Tuning a minibinder against the response regulator VicR

The target was the DNA-binding response regulator VicR from Bacteria division CPR2, possibly a single domain of it: MKILVIEDEKILAQTIEKSLQQIGHEIELAFDGEEGLDRANSVKDINLILLDLMLPIKDGFTVLDELKQNEKTKNIPVIIMSNIAEEAKIKQGEDMGANGYLIKSNLSIEELSEIVNRFA

The starting design was a 73-residue minibinder: MSSNMSDEEALEFLARFLSEFFSPEDAFEIMRMLATSRASREFLEAVKKAEDDQEILEALFRFLVAAREERRQ

This is the structural model for those sequences.
């Protein structure tokens, strides 16, 4: 499965990439919201987007909104993966069309892999 | 139960692991974070127990998340 990971912390993004690659996924990385939107539009056959909300340049909710408004990307499932655990932010993501919301501080790579596999 | 791997042995193993998987710059940054984070103990204990690369990457993921939370305070 081809997964776009939008995460501004390079080493963390690469750790996720390396772990998911070991179980057979193809990974595209983006380190800010503008790069994320560009890759979502230009890279063919992206099956899932893992989106951090705390991004430089363009925040994650803005990225989510633009993904869901764009004909090329609106049907790609989006899982929010964020340290923000406030109920209001979780509900905002759901209302804007996110297919899941994962709290990074509670998350294991094993759990991430299980969730990712549901969209395969 | 007594540890079969010392902290020094775990750090040496981790340094070699990081040099194989990451650039020298990123590996150095991870080791620098280890020196200053309250999450380092848990990370090192997980490294001692790890049986494969995936378990090291899991431990690293948790460490990076925890260390980021410390800096946000």
């Amino acid at each position: 499965m081809k997964i776009l990971v939008i995460e501004d912390e390079k080493i963390l993004a690469q750790t996720i990439e390396k772990s998911l690659q070991q179980i057979g996924h193809e990974i595209e990385l983006a380190f800010d919201g503008e790069e994320g939107l560009d890759r979502a539009n230009s890279v063919k056959d992206i099956n899932l987007i893992l989106l951090d909300l705390m991004l430089p340049i363009k925040d994650g909710f803005t990225v989510l909104d633009e993904l869901k408004q764009n004909e090329k990307t609106k049907n790609i499932p989006v899982i929010i993966m964020s340290n923000i655990a406030e109920e209001a932010k979780i509900k905002q993501g759901e209302d804007m069309g996110a297919n899941g919301y994962l709290i990074k501080s509670n998350l294991s790579i094993e759990e991430l892999s299980e969730i990712v596999n549901r969209f395969a | 139960m007594s540890s079969n791997m010392s902290d020094e042995e775990a750090l040496e193993f981790l340094a070699r692991f990081l040099s194989e998987f990451f650039s020298p710059e990123d590996a150095f940054e991870i080791m620098r974070m280890l020196a200053t984070s309250r999450a380092s103990r848990e990370f090192l204990e997980a490294v001692k127990k790890a049986e494969d690369d995936q378990e090291i990457l899991e431990a690293l993921f948790r460490f990076l998340v925890a260390a980021r939370e410390e800096r946000r305070q």

The site combined a target helix running from Lys10 to Gln22 with a neighboring stretch from Lys104 to Ile109. The binder laid its fourth helix across both, while its second helix and Phe21 and Phe22 met the Lys10 helix. All structures and effects here were computed, with none measured. Mutations refer to the binder, and each mutant was built from and compared with the current lead, the best design up to that point.

The mutant E25D+R32K+L57F was predicted to bind about as well as the starting design. Positions 25 and 32, in the second helix, made no lasting target contact before or after. In the fourth helix, Phe57 kept leucine's contact with target Lys18 and also reached Ser19 and Gln22, but binder Phe22 lost Lys18. The set was not kept.

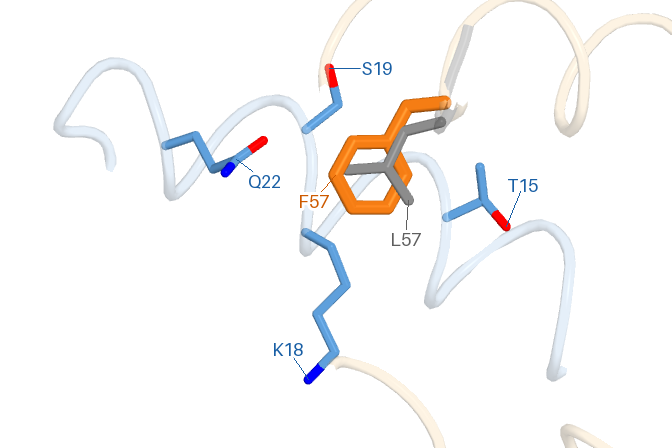
L57F beside target Thr15, Lys18, Ser19 and Gln22, with the old side chain gray, the new one orange and the target's residues blue. In every panel, a dashed line is a polar contact in that particular model; the discussion ignores those that don't recur across predictions.

D26N, in the second helix, was predicted to be harmless but no improvement. The neutral amide traded a salt bridge with target Lys10 for a hydrogen bond to Gln14 and still touched Ile11, suggesting that the charge was dispensable. Asp26 stayed.

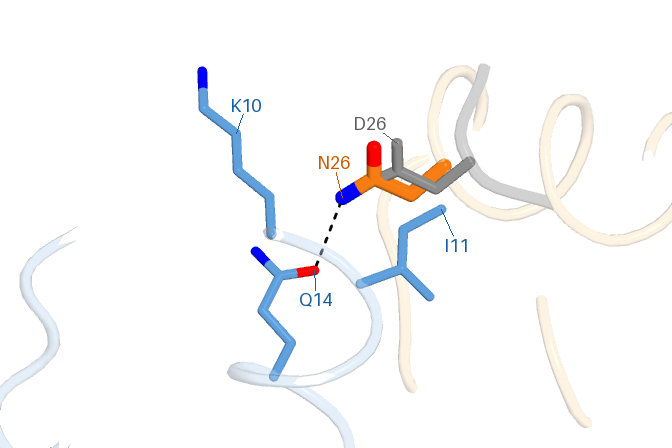
D26N with target Lys10, Ile11 and Gln14.

Q54L+E58Y+L60Y was expected to hurt badly, and the complex could not be modelled reliably. In the fourth helix, Gln54 had hydrogen-bonded to target Ser19, Glu58 to the Ile109 backbone, and Leu60 had rested against Thr15. Lost hydrogen bonds or crowding by the tyrosines could have been responsible.

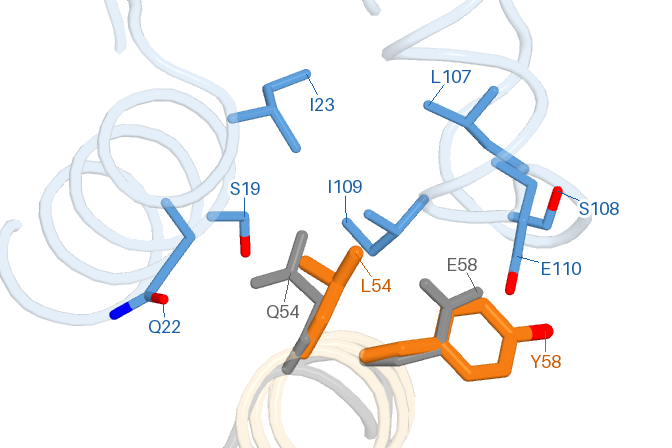
E58Y and Q54L near target Ser19, Gln22, Ser108 and Ile109.

L60I left predicted binding essentially unchanged and was set aside. Isoleucine lay against target Thr15 as leucine had, so either aliphatic shape seemed to serve.

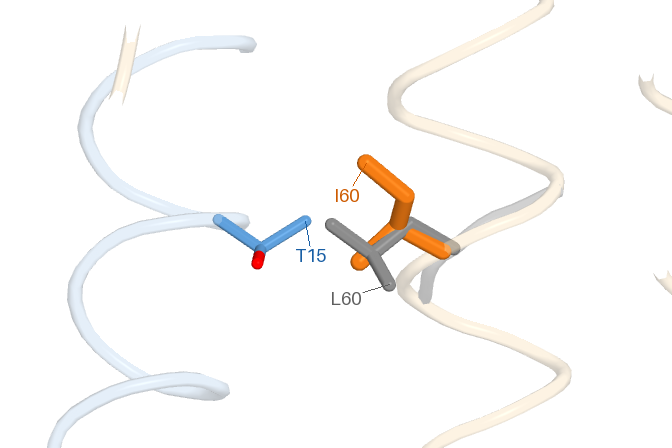
L60I next to target Thr15.

E58N was predicted to improve binding and became the current lead. Like glutamate, asparagine touched target Ser108 and Ile109 and hydrogen-bonded to the Ile109 backbone, while binder Asp53 gained a hydrogen bond to target Gln22. A shorter, uncharged side chain may have held the backbone bond without bringing a negative charge near target Glu110.

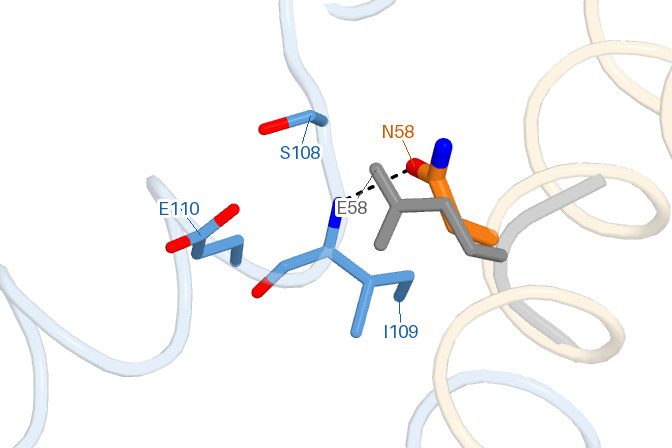
E58N with target Ser108, Ile109 and Glu110.

F61D was predicted to destabilize the complex severely, leaving no trustworthy binding geometry. Phe61, midway along the fourth helix, had nestled among target Leu12, Ile16, Leu107 and Ile109. Aspartate probably failed to fill this hydrophobic patch, where burying a charge would also be costly.

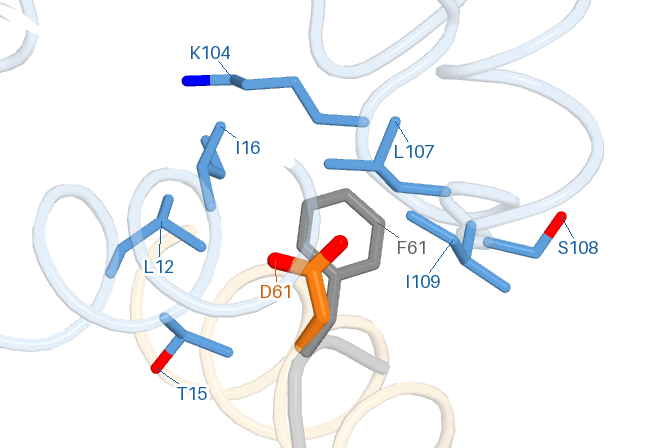
F61D amid target Leu12, Ile16, Leu107 and Ile109.

The combination F22I+R62Y+L64I was predicted to bind worse. In the loop after the first helix, Phe22 had leaned on target Gln14, whereas isoleucine only grazed Ile11 and Gln14. Tyr62 kept arginine's hydrogen bond to the target Leu107 backbone and added one to that of Ser108, and Ile64 retained target Ile11 and Leu12. The looser fit at 22 was a plausible cause, though it was not isolated.

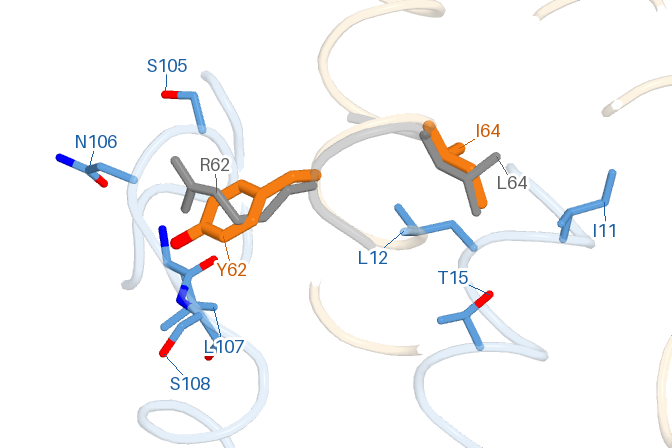
R62Y and L64I with target Ile11, Leu12, Leu107 and Ser108.

N58Y was expected to hurt. Tyrosine still touched target Ser108 and Ile109, but its hydrogen bond went to the backbone of Leu107 instead of Ile109. Binder Phe61 lost target Ile109 and picked up Lys104, suggesting that the bulky ring disturbed its neighbor's seating.

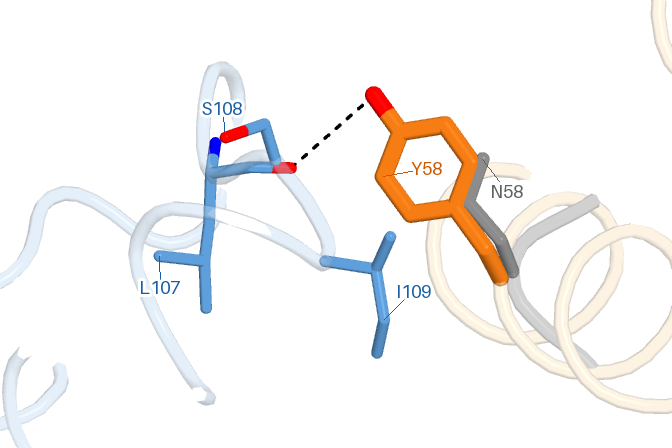
N58Y beside target Leu107, Ser108 and Ile109.

Q54M+L57F+R68S was predicted to stabilize the complex, and all three mutations were carried forward in the current lead. Met54 gave up glutamine's hydrogen bonds to target Ser19 and lay against Ser19 and Gln22, while Phe57 added Gln22 to leucine's contacts with Lys18 and Ser19. Ser68 replaced arginine's salt bridges to target Glu7, Asp8 and Glu9 with a hydrogen bond to Glu9. Broader nonpolar coverage of the target helix may have outweighed the lost polar bonds, but no single mutation could be credited.

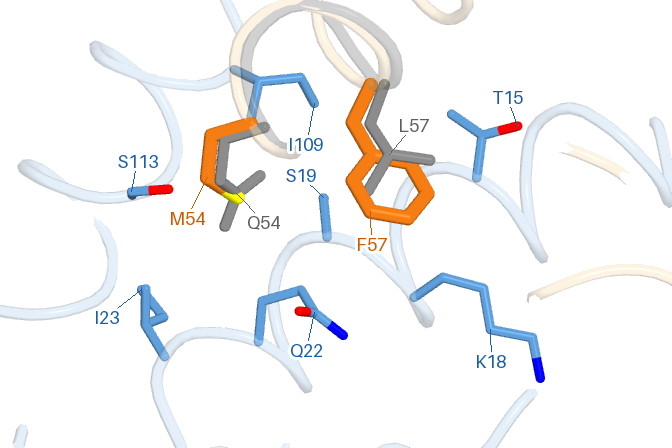
L57F and Q54M against target Lys18, Ser19 and Gln22.

E8D+F21Y+N58S was predicted to impair binding. Position 8, in the first helix, stayed clear of the target, and the ring at 21 moved from target Gln22 to Lys18. Ser58 hydrogen-bonded to target Glu110 in place of asparagine's contacts with Ser108 and Ile109, and binder Arg62 lost its bond to the target Leu107 backbone. A weaker hold on that stretch may have been the cause.

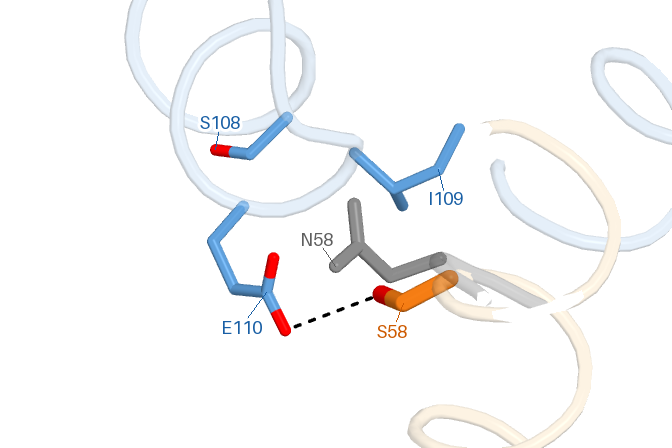
N58S with target Ser108, Ile109 and Glu110.

On its own, F21Y was predicted to make little difference and was not adopted. Phenylalanine had rested on target Gln22, while tyrosine only brushed Lys18 and Gln22. This contact apparently contributed little, which pointed away from F21Y as the main cause of the preceding loss.

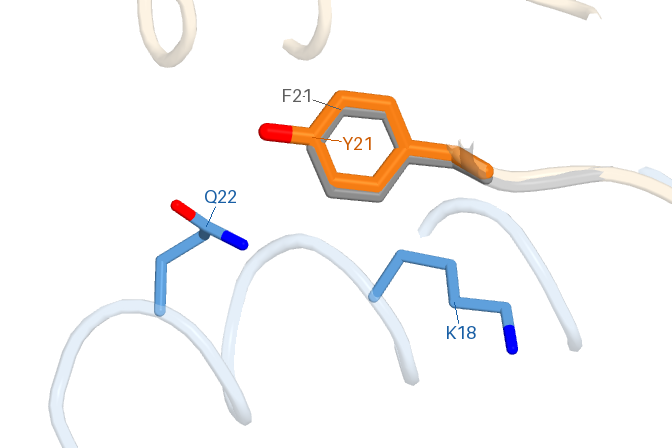
F21Y near target Lys18 and Gln22.

F21Y+F22L+N58S was predicted to bind much worse. Tyr21 shifted to target Lys18, and Leu22 kept target Gln14 but lost phenylalanine's contact with Thr15. Ser58 again left Ser108 and Ile109 for Glu110 on the target, and binder Arg62 lost its backbone bond. Loosening both sides of the site at once could explain the size of the drop.

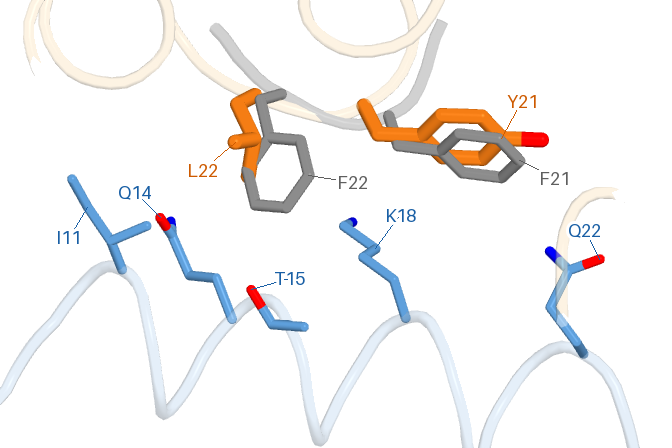
F22L and F21Y with target Gln14, Thr15, Lys18 and Gln22.

F22L alone was predicted to be harmful. Leucine touched target Ile11 and Gln14 instead of Gln14 and Thr15, and binder Phe21 came away from target Gln22. Together with the earlier isoleucine mutant, this suggested that a flat ring suited the spot better than a branched chain.

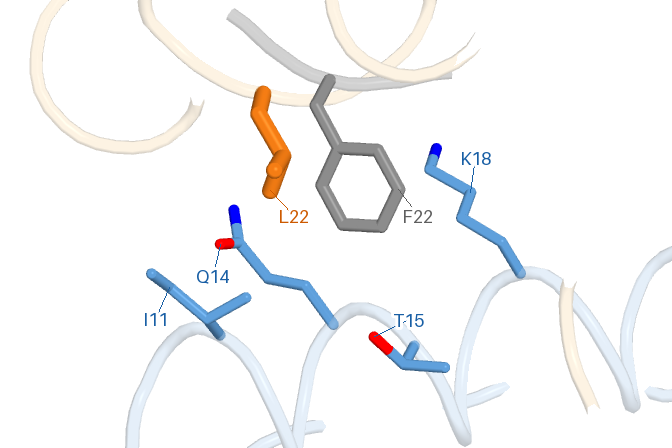
F22L beside target Ile11, Gln14 and Thr15.

With F21Y+N58S+R62Q, the design was predicted to bind far worse. Tyr21 lay against target Lys18 and formed a backbone hydrogen bond with it, and Gln62 preserved the bond to the target Leu107 backbone. Ser58 still touched target Ile109 but lost Ser108 and the backbone bond, while binder Phe22 lost target Thr15. These changes did not clearly account for so large a drop.

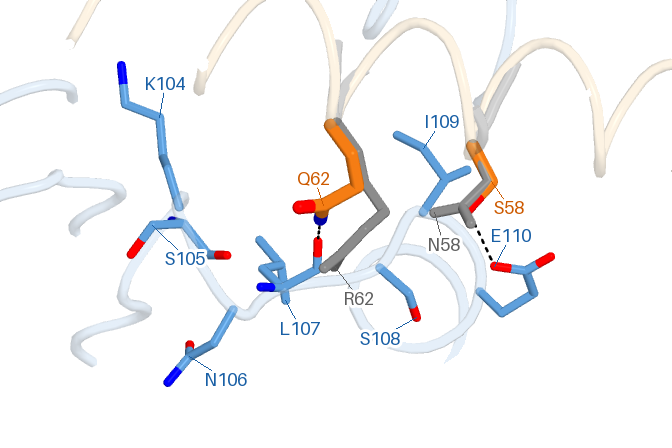
N58S and R62Q along target Leu107, Ser108 and Ile109.

E20K+F21Y+R62Q, which retained Asn58, was expected neither to help nor to hurt, and the current lead stood. Position 20 had no stable target contact with either charge, and Tyr21 stayed on target Gln22. Gln62 merely skimmed target Leu107 and Ser108, so arginine's backbone bond appeared expendable.

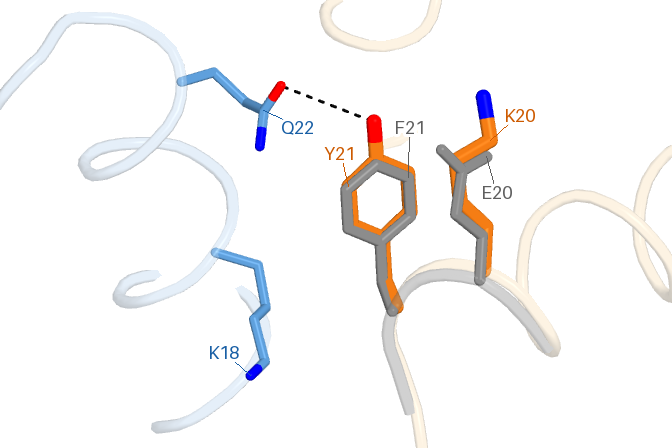
F21Y and E20K with target Lys18 and Gln22.

A15M+K48R+R62Q was predicted to be harmless, with no gain worth keeping. Positions 15 and 48, in the first and third helices, remained out of steady contact with the target. Gln62 again made only glancing contact with target Leu107 and Ser108, reinforcing the view that this position was tolerant.

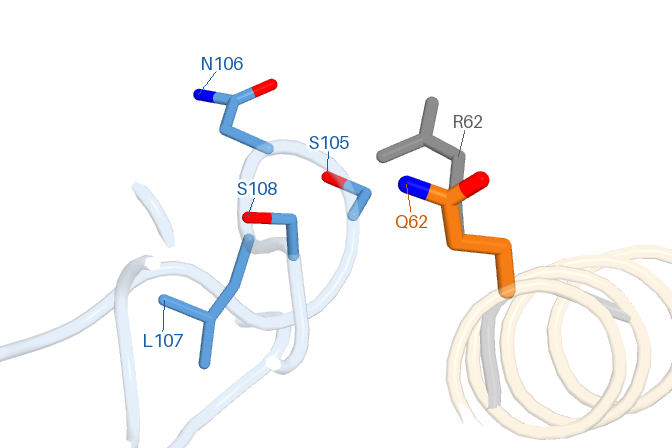
R62Q near target Leu107 and Ser108.

F61P+L64Q+E69S was predicted to impair binding drastically, and no dependable complex emerged. Phe61 had filled the target's hydrophobic patch and Leu64 had covered target Ile11 and Leu12, while Glu69 had hardly reached target Asn83 and Ser105. Proline tends to break helices and glutamine is polar, so both the fourth helix and its nonpolar face probably suffered.

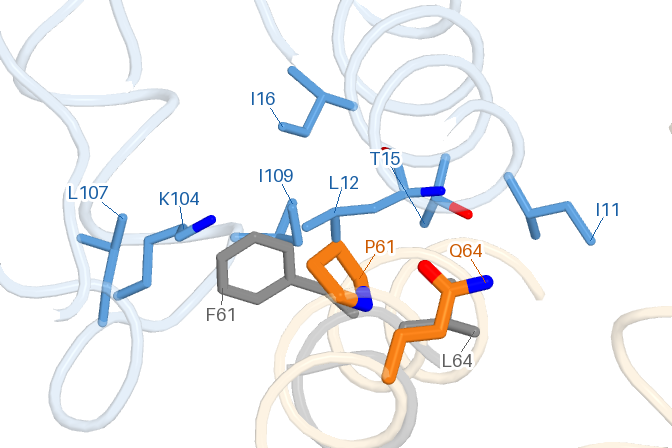
F61P and L64Q laid onto the earlier design's pose, with target Ile11, Leu12, Ile16, Leu107 and Ile109.

By itself, N58S was expected to hurt. Serine still touched target Ile109 but lost Ser108 and exchanged the Ile109 backbone bond for one to Glu110. Binder Phe21 and Met54 also lost target Gln22, and binder Phe22 lost target Thr15. Serine was perhaps too short to make asparagine's bond, which would help explain why every mutant containing it fell behind.

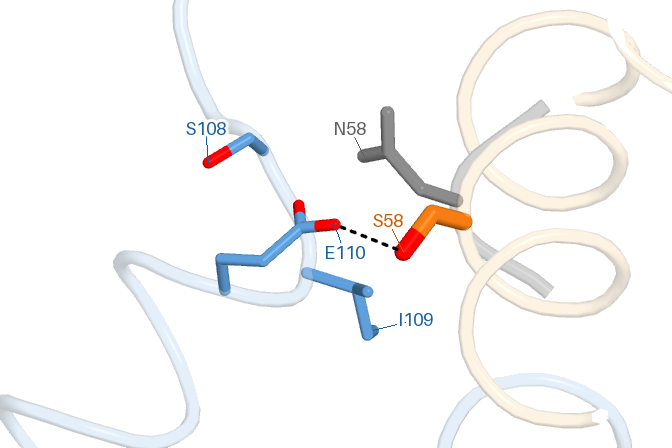
N58S against target Ser108, Ile109 and Glu110.

The best design overall carried Q54M+L57F+E58N+R68S and was predicted to bind far better than the start, with a confidently modelled interface: MSSNMSDEEALEFLARFLSEFFSPEDAFEIMRMLATSRASREFLEAVKKAEDDMEIFNALFRFLVAASEERRQ

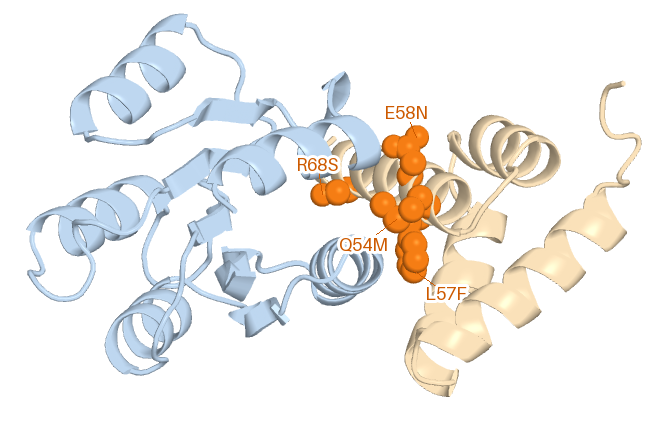
The final complex, with the target pale blue, the binder pale orange and the side chains that differ from the start as orange spheres.

For this target, the predictions favored an intact fourth helix with a large hydrophobic residue, Phe61, seated among target Leu12, Ile16, Leu107 and Ile109. Aliphatic residues at binder positions 60, 64 and 65 surrounded it, covering target Thr15, Ile11 and Leu12. Position 58 did best with asparagine, neutral and able to hydrogen-bond to the target Ile109 backbone, and position 22 with an aromatic ring against target Gln14 and Thr15. Met54 and Phe57 near target Ser19 and Gln22, together with Ser68 at target Glu9, were favored as a set. Binder positions 21, 26 and 62 tolerated the conservative or polar swaps F21Y, D26N and R62Q in mutants that kept the rest of the interface. The predictions argued against charge or proline at 61, serine or tyrosine at 58, and branched aliphatic residues at 22.